Substitutions in a nanobody against an Amycolatopsis AMED_5909 family protein

The target is an AMED_5909 family protein from Amycolatopsis, possibly one domain of it. The site is a mostly helical surface with exposed aromatic side chains, and the binder is a nanobody (VHH).

Target sequence: MNTKTEPQTLRAAHDTASGRRPAPDANLSAWLAFHQSNARMYRTVADVDRGHHHEALYWVGYETRKAGEVSARIEAEKAKHN

Starting nanobody: EVQLLESGGGLVQPGGSLRLSCAASGFTFSSSYMYWVRQAPGKGPEWVSTISGSGGSTYYADSVKGRFTISRDNSKNTLYLQMNSLRAEDTAVYYCAKIEFKNGGELFIYRGQGTLVTVSS

Predicted structure:
């Protein structure tokens, strides 16, 4: 069902990430989920789009870093209420 | 602690050349794949090039093939990007990066603060 829509190329993965980007005013949990799902998607692409293996791994790292930055912001917001 | 410091950016005319350097410390440089990435003003990041730990394998984005050369000197823990035949679209902040696989399957990226390359007539 949904496996036919999973990106099989780096180009398709980029299109998917762009198309599901949250609105600028979305909450931090939406941004976290976005980056985490992108990292998983690019990790799969690195295995199936072998001609772009190293490029896809870069994008896994990029999205993982962005997810960590958002997580840190979420934790900082929690600390404000303690 | 992984530290990466880019240098060598500047203003250059179209058709010109620049050589970027990245000083690395805090990890085993000679065993690490190293990356150049760039980000043009107002745009998302773009992968440019990758080199294996030994330097034996190199990979390039189509947009830079034949013009850019990635290299490394493992005795100096330094990564290089030779950029020739520069074009206006090469204008960007250039970052060197490394990717690390952590136990538990997490993938981390480290990058420097970047060095600005401006190509303008």
């Amino acid at each position: 069902m949904n496996t036919k829509t999973e990106p099989q190329t780096l180009r398709a993965a980029h299109d998917t990430a762009s198309g599901r980007r949250p609105a600028p005013d979305a909450n931090l949990s939406a941004w976290l989920a976005f980056h985490q799902s992108n990292a998983r998607m690019y990790r799969t692409v690195a295995d199936v789009d072998r001609g772009h293996h190293h490029e896809a791994l870069y994008w896994v790292g990029y999205e993982t870093r962005k997810a960590g930055e958002v997580s840190a912001r979420i934790e900082a917001e929690k600390a404000k209420h303690n | 602690e992984v530290q990466l410091l880019e240098s060598g950016g500047g203003l250059v005319q179209p058709g010109g050349s620049l050589r970027l350097s990245c000083a690395a410390s805090g990890f085993t440089f000679s065993s690490s794949y190293m990356y150049w990435v760039r980000q043009a003003p107002g745009k998302g990041p773009e992968w440019v090039s990758t080199i294996s730990g030994s330097g034996g394998s190199t990979y390039y984005a189509d947009s830079v093939k034949g013009r850019f050369t990635i290299s490394r000197d493992n005795s100096k823990n330094t990564l290089y990007l030779q950029m020739n035949s520069l074009r206006a679209e090469d204008t960007a902040v250039y970052y060197c990066a490394k990717i690390e696989f952590k136990n538990g399957g997490e993938l981390f990226i480290y990058r420097g603060q970047g060095t600005l390359v401006t190509v303008s007539s």

Every structure and outcome described here is computed, not measured. Numbering runs sequentially along each chain, without an antibody scheme.

The site centers on target residues His54 to Arg65. Initially, binder Tyr33 and Tyr35 in CDR1 and Thr50 and Tyr59 in CDR2 surround target His54. The binder's framework residues Val37, Pro45 and Trp47 cover target Glu55, Tyr58, Trp59 and Tyr62, while CDR3 runs along the helix from target Leu57 to Arg65. Each step alters the working design, meaning the best binder so far.

Step 1. I99L changes a CDR3 isoleucine that rests against target Leu57 and Tyr58. In predicted binding, the variant stands above the starting nanobody and becomes the working design. Leu99 touches only Leu57, while binder Leu107 gains contact with target Gly61. Moving the side chain's branch away from the backbone may help the loop settle on the helix.

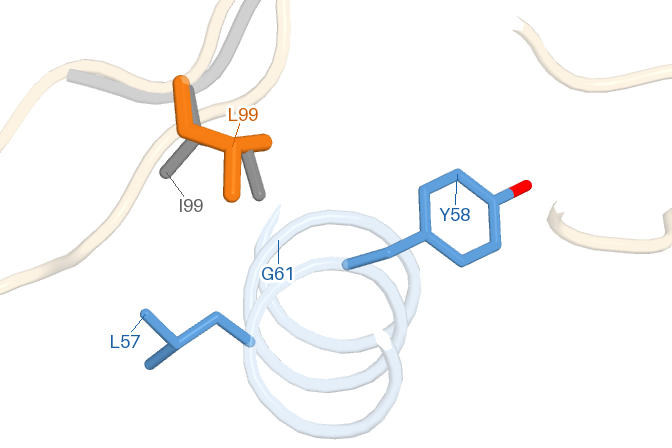
I99L beside target Leu57, Tyr58 and Gly61, with the old side chain gray, the new one orange and target residues blue. In every panel, a dashed line is a polar contact in that particular model; only those that persist from model to model count as bonds in the text.

Step 2. I109E puts an acid in place of a CDR3 isoleucine touching target Tyr58, Gly61 and Arg65. The result is a predicted gain in binding, and the substitution is carried forward. Glu109 forms a hydrogen bond to target Tyr58, a backbone-to-backbone hydrogen bond with Gly61 and a salt bridge with Arg65, and it also reaches Tyr62. Binder Leu99 picks up target Tyr58, though binder Tyr35 loses target His54 and binder Leu107 loses target Gly61. Either the polar bonds or a better-fitting shape could be responsible.

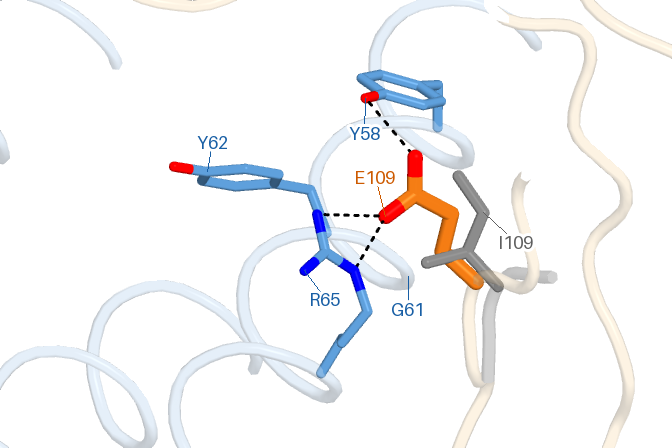
I109E with target Tyr58, Gly61, Tyr62 and Arg65.

Step 3. Y33Q replaces a CDR1 ring lying against target His54. This variant is dropped: it is predicted to bind far worse. Gln33 makes a hydrogen bond to His54, but that apparently cannot replace the broad contact of an aromatic ring.

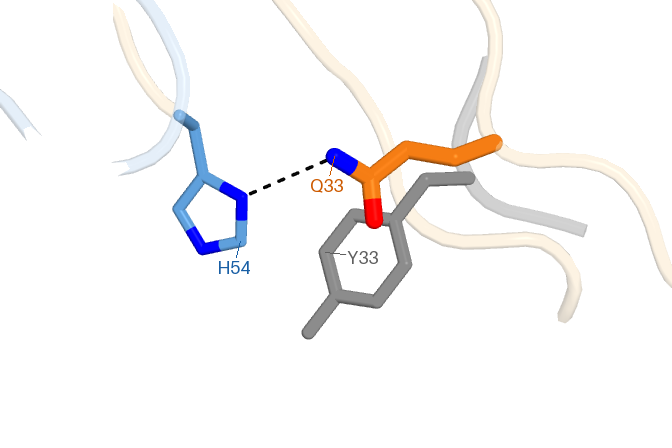
Y33Q beside target His54.

Step 4. L99D introduces a charge where the CDR3 leucine meets target Leu57 and Tyr58. The binder bearing it is computed to fall far below the working design. It cannot be placed reliably on the target, so its contacts are unknown. Burying a carboxylate against these largely nonpolar side chains is probably costly.

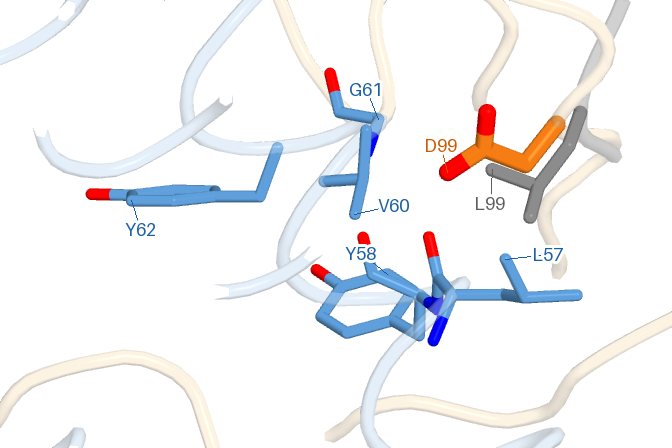
L99D laid onto the earlier design's pose, near target Leu57, Tyr58 and Gly61.

Step 5. F108K exchanges a CDR3 phenylalanine that leans on target Arg65 for lysine. Its predicted standing is below the working design, so Phe108 stays. Lys108 only grazes target Gly61. Binder Glu106 gains target Thr64, but Leu99 loses target Tyr58, and Glu109 loses target Tyr62 and its backbone bond to Gly61. A positive charge near Arg65 may unsettle the loop.

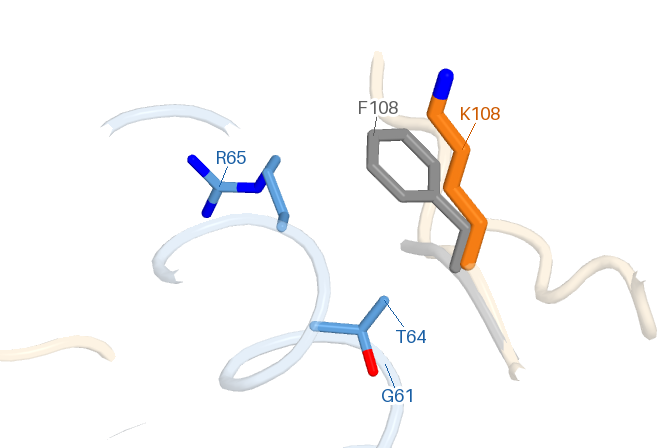
F108K with target Gly61, Thr64 and Arg65.

Step 6. L99F enlarges the CDR3 leucine that contacts target Leu57 and Tyr58. Modelled binding shows a large loss, and leucine is retained. No dependable arrangement of the complex emerges. Hydrophobicity alone seems insufficient here, and the ring may be too bulky for the space.

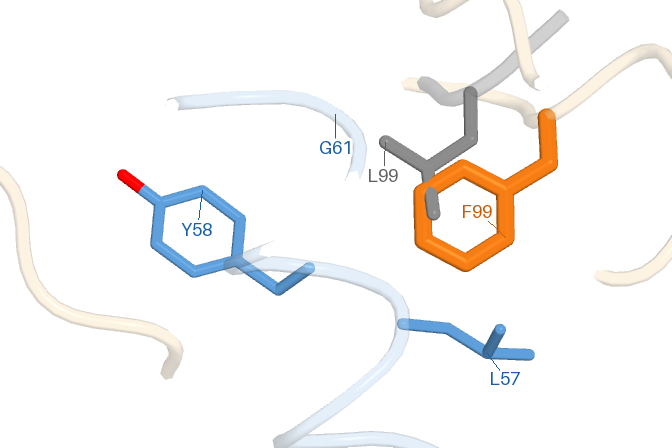
L99F with target Leu57, Tyr58 and Gly61.

Step 7. Y35R swaps a CDR1 tyrosine touching target Tyr58 for arginine. The variant is set aside, with far weaker binding expected. Its position on the target is uncertain, but a flexible, charged chain is plausibly a poor replacement for a ring beside another ring.

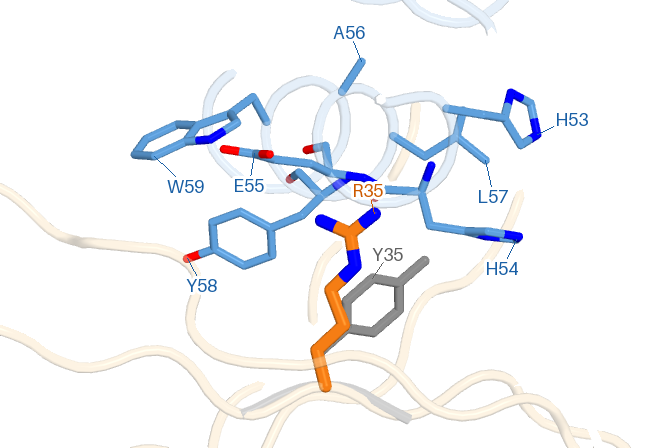
Y35R laid onto the earlier design's pose, with target residues His53 through Trp59.

Step 8. E109L removes the CDR3 glutamate that bonds to target Tyr58, Gly61 and Arg65. The binder bearing it is predicted to perform like the working design, which keeps Glu109. Leu109 lacks those polar bonds but still touches target Tyr58, Gly61 and Tyr62, while binder Leu99 loses Tyr58. This suggests that step 2 owed much to shape: unlike isoleucine, neither glutamate nor leucine branches at the beta carbon, and both reach Tyr62 at this stage.

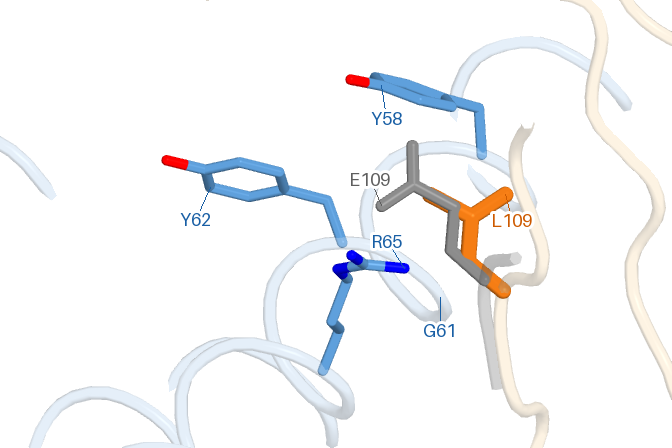
E109L with target Tyr58, Gly61, Tyr62 and Arg65.

Step 9. L99T/E109I alters two CDR3 residues, the leucine on target Leu57 and Tyr58 and the glutamate bonded to target Tyr58, Gly61 and Arg65. The pair stands far below the working design in predicted binding and is discarded. Thr99 makes no lasting contact, Ile109 touches the target without polar bonds, and binder Phe108 and Arg111 lose contact with target Arg65. Both substitutions introduce beta-branching where isoleucine was earlier improved upon, so both may contribute.

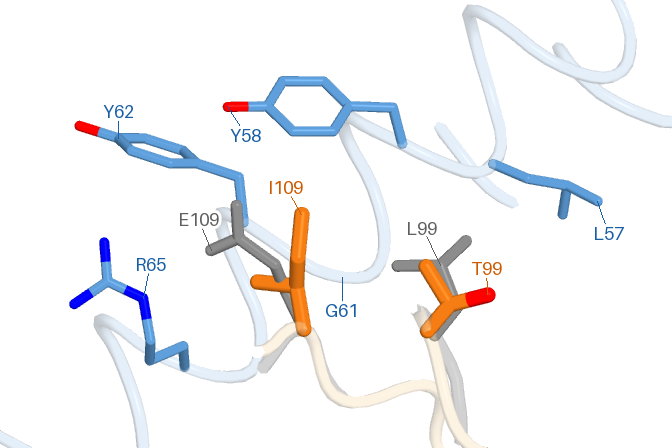
L99T/E109I with target Leu57, Tyr58, Gly61, Tyr62 and Arg65.

Step 10. T50H places a ring at a CDR2 position touching target His54. Computed binding shows a gain, and His50 joins the working design. It contacts both His54 and Glu55 of the target. Binder Tyr35 regains His54 and hydrogen-bonds to its backbone, and binder Glu106 meets target Thr64, while binder Trp47 and Tyr59 lose target Tyr58 and His54, respectively. The larger polar side chain probably fills this corner better.

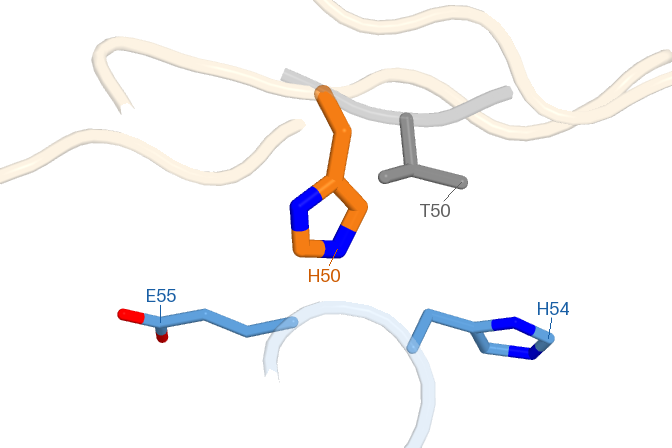
T50H beside target His54 and Glu55.

Step 11. F108A trims away the CDR3 ring lying on target Arg65. The variant brings no clear predicted gain or loss and is not adopted. Ala108 merely brushes target Gly61 and Thr64. The ring appears dispensable, so the loss in step 5 more likely came from adding lysine.

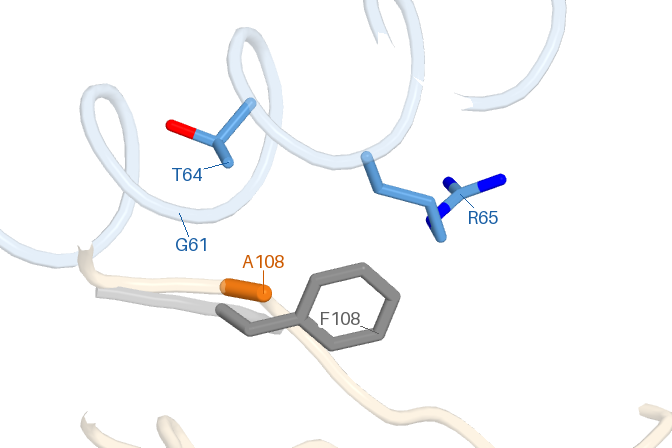
F108A with target Gly61, Thr64 and Arg65.

Step 12. Y59N/F108A combines the same trimming beside target Arg65 with replacement of a CDR2 tyrosine that no longer holds a steady contact. The binder bearing both is predicted to outperform the working design and replaces it. Asn59 lightly touches target Gly51, in a loop, and Ala108 sits against target Thr64. Binder Trp47 recovers target Tyr58, while binder Leu107 loses target Val60. Since F108A alone was neutral, the gain likely comes from Asn59 or from the combination.

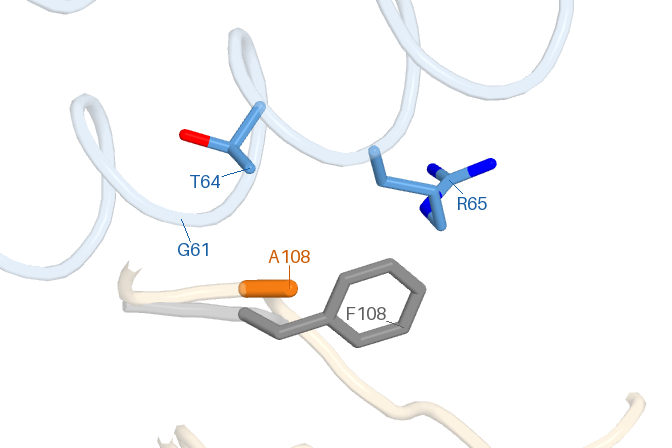
The F108A substitution of this pair, with target Gly61, Thr64 and Arg65.

Step 13. Y35L/E109S replaces the CDR1 tyrosine on target His54 and Tyr58 and the CDR3 glutamate on target Tyr58, Gly61 and Arg65. Its predicted standing is far below the working design, and neither substitution is kept. The modelled complex is too uncertain to read contacts from. Shrinking two neighbors of Tyr58 may undermine the center of the interface, though this step cannot separate their effects.

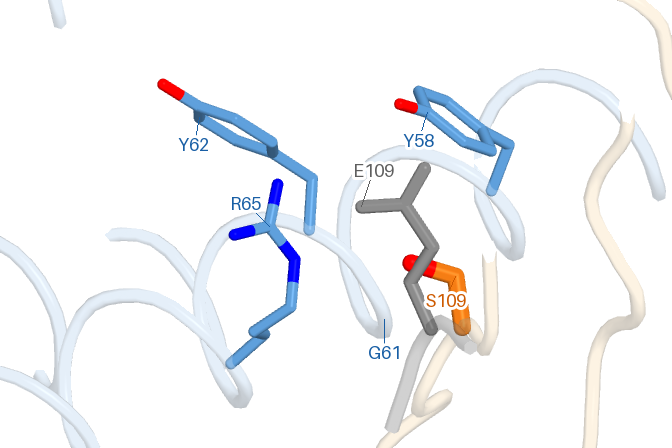
E109S laid onto the earlier design's pose, with target Tyr58, Gly61, Tyr62 and Arg65.

Step 14. N59Y/A108I restores tyrosine where the CDR2 asparagine skims target Gly51 and enlarges the CDR3 alanine on target Thr64. The result for predicted binding is rough parity, so the working design is unchanged. Tyr59 finds no stable partner, while Ile108 touches target Thr64 and Arg65. Binder Leu107 regains target Val60, and binder Trp47 loses target Tyr58. These shifts may offset each other.

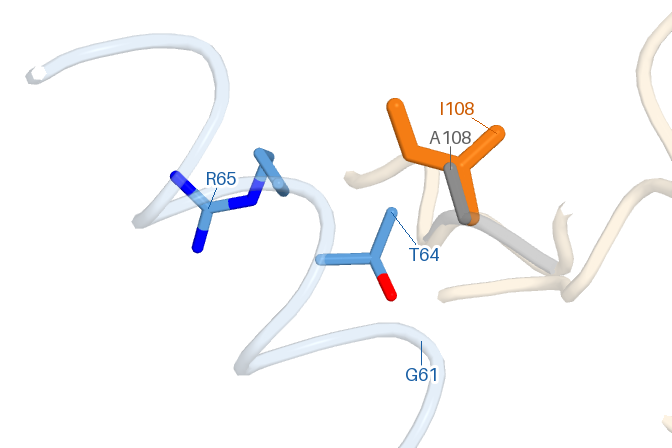
A108I with target Gly61, Thr64 and Arg65.

Step 15. G104N adds a side chain to a CDR3 glycine with no persistent target contact. The variant is expected to bind about as well and is not taken up. Asn104 also stays clear of the target, which probably explains the indifference.

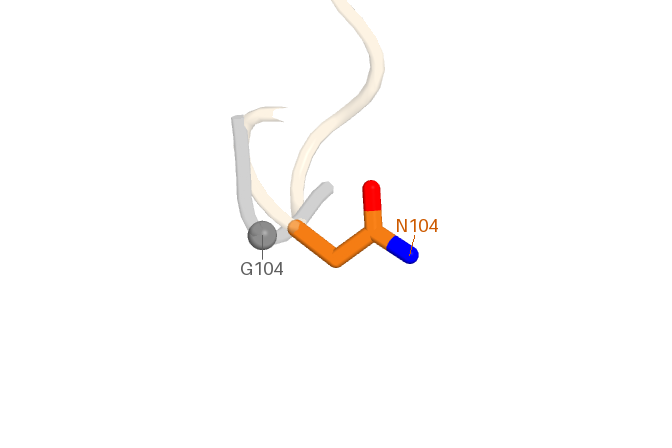
G104N, with no target residue close enough to be drawn.

Step 16. Y35F removes the hydroxyl from the CDR1 tyrosine that touches target His54 and Tyr58 and bonds to the His54 backbone. The binder bearing it underperforms the working design in the prediction, so tyrosine remains. Phe35 keeps Tyr58 but loses both the bond and the contact with His54, suggesting that the hydroxyl helps secure that part of the site.

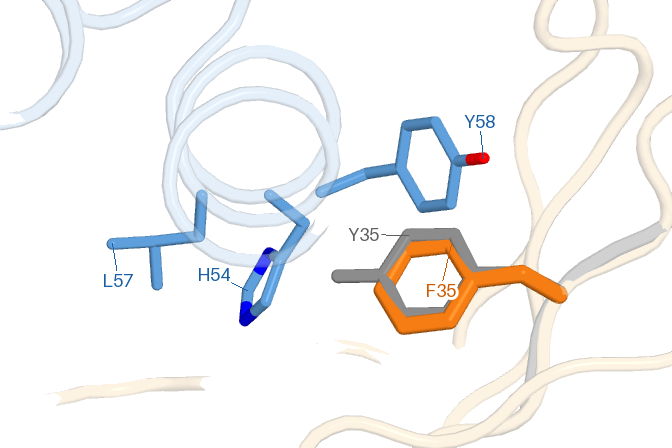
Y35F with target His54, Leu57 and Tyr58.

Step 17. Y35L takes both ring and hydroxyl from the same tyrosine, beside target His54 and Tyr58. In computed binding it stands far below the working design and is rejected. No trustworthy placement is found. The loss exceeds that with phenylalanine, implying that the ring itself matters, and Y35L alone could account for step 13.

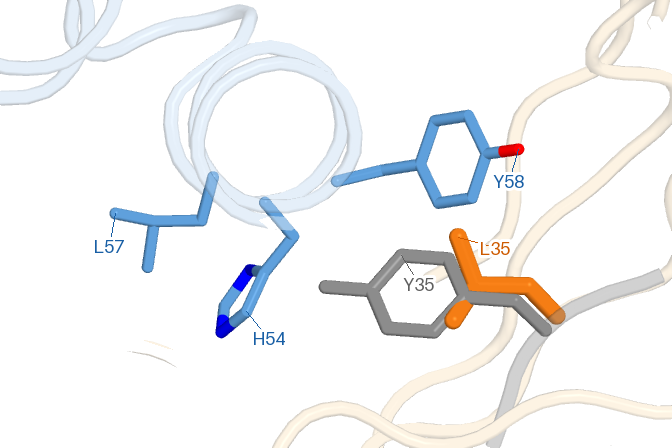
Y35L with target His54, Leu57 and Tyr58.

Step 18. E106N shortens and neutralizes a CDR3 glutamate resting on target Thr64. Predicted binding comes out about level with the working design, which retains Glu106. Asn106 makes only glancing contact with Thr64, so neither the charge nor the closer contact seems important.

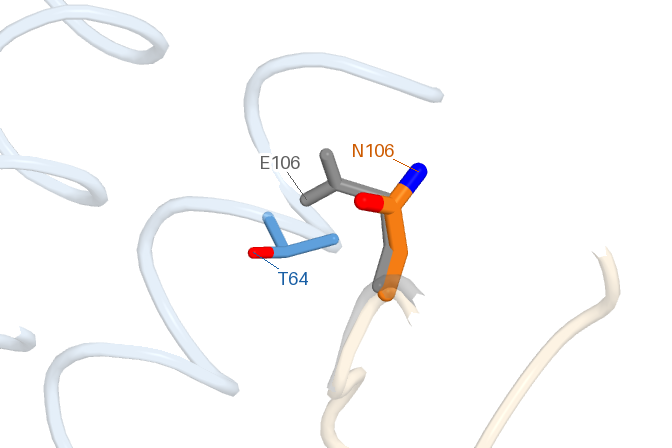
E106N beside target Thr64.

Step 19. L107Y/E109P changes a CDR3 leucine that touches target Leu57 and bonds through its backbone to target Thr64, along with the glutamate bonded to target Tyr58, Gly61 and Arg65. The variant is dropped, as it is predicted to bind far worse. Its contacts cannot be assigned with confidence. Proline restricts the backbone and lacks an amide hydrogen, and tyrosine may crowd the helix, but neither effect is isolated.

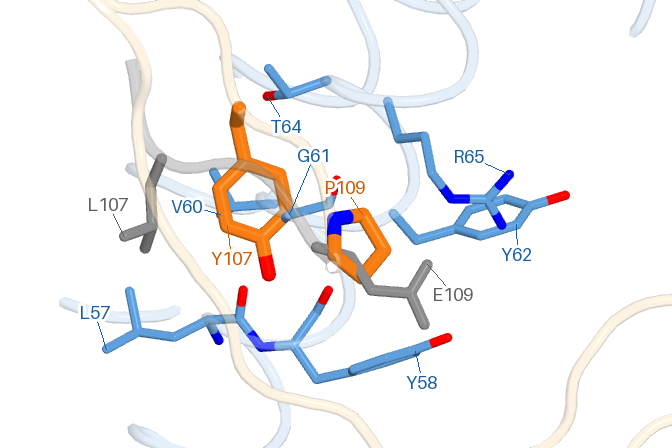
L107Y/E109P laid onto the earlier design's pose, near target Leu57, Tyr58, Gly61, Thr64 and Arg65.

The best design overall is that of step 12, carrying T50H/Y59N/I99L/F108A/I109E. It is predicted to bind far better than the starting nanobody, and its interface is modelled with confidence.

Final nanobody: EVQLLESGGGLVQPGGSLRLSCAASGFTFSSSYMYWVRQAPGKGPEWVSHISGSGGSTNYADSVKGRFTISRDNSKNTLYLQMNSLRAEDTAVYYCAKLEFKNGGELAEYRGQGTLVTVSS

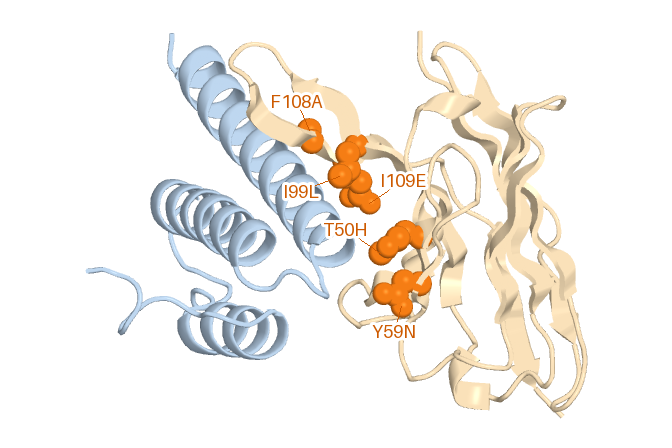
The whole final complex, with the target pale blue, the binder pale orange and side chains that differ from the start as orange spheres.

Against this target, the predictions favor a binder that surrounds target His54 and Tyr58 with rings. Binder positions 33 and 35 do best with tyrosine, whose ring and hydroxyl both appear useful at 35, and histidine at 50 extends the contact to target Glu55. Binder Val37, Pro45 and Trp47 cover the neighboring aromatic surface, although they were never varied.

Along the helix, the predictions favor leucine at binder position 99, against target Leu57 and Tyr58, and glutamate or leucine at 109, where fit seems to matter more than the salt bridge. Binder Asn59 with Ala108 helps, though Tyr59 with Ile108 does about as well, and positions 104 and 106 tolerate asparagine. The binder changes to avoid are loss of the ring at 33 or 35, an acid or a bulky aromatic at 99, lysine at 108, and the pairs L99T/E109I and L107Y/E109P.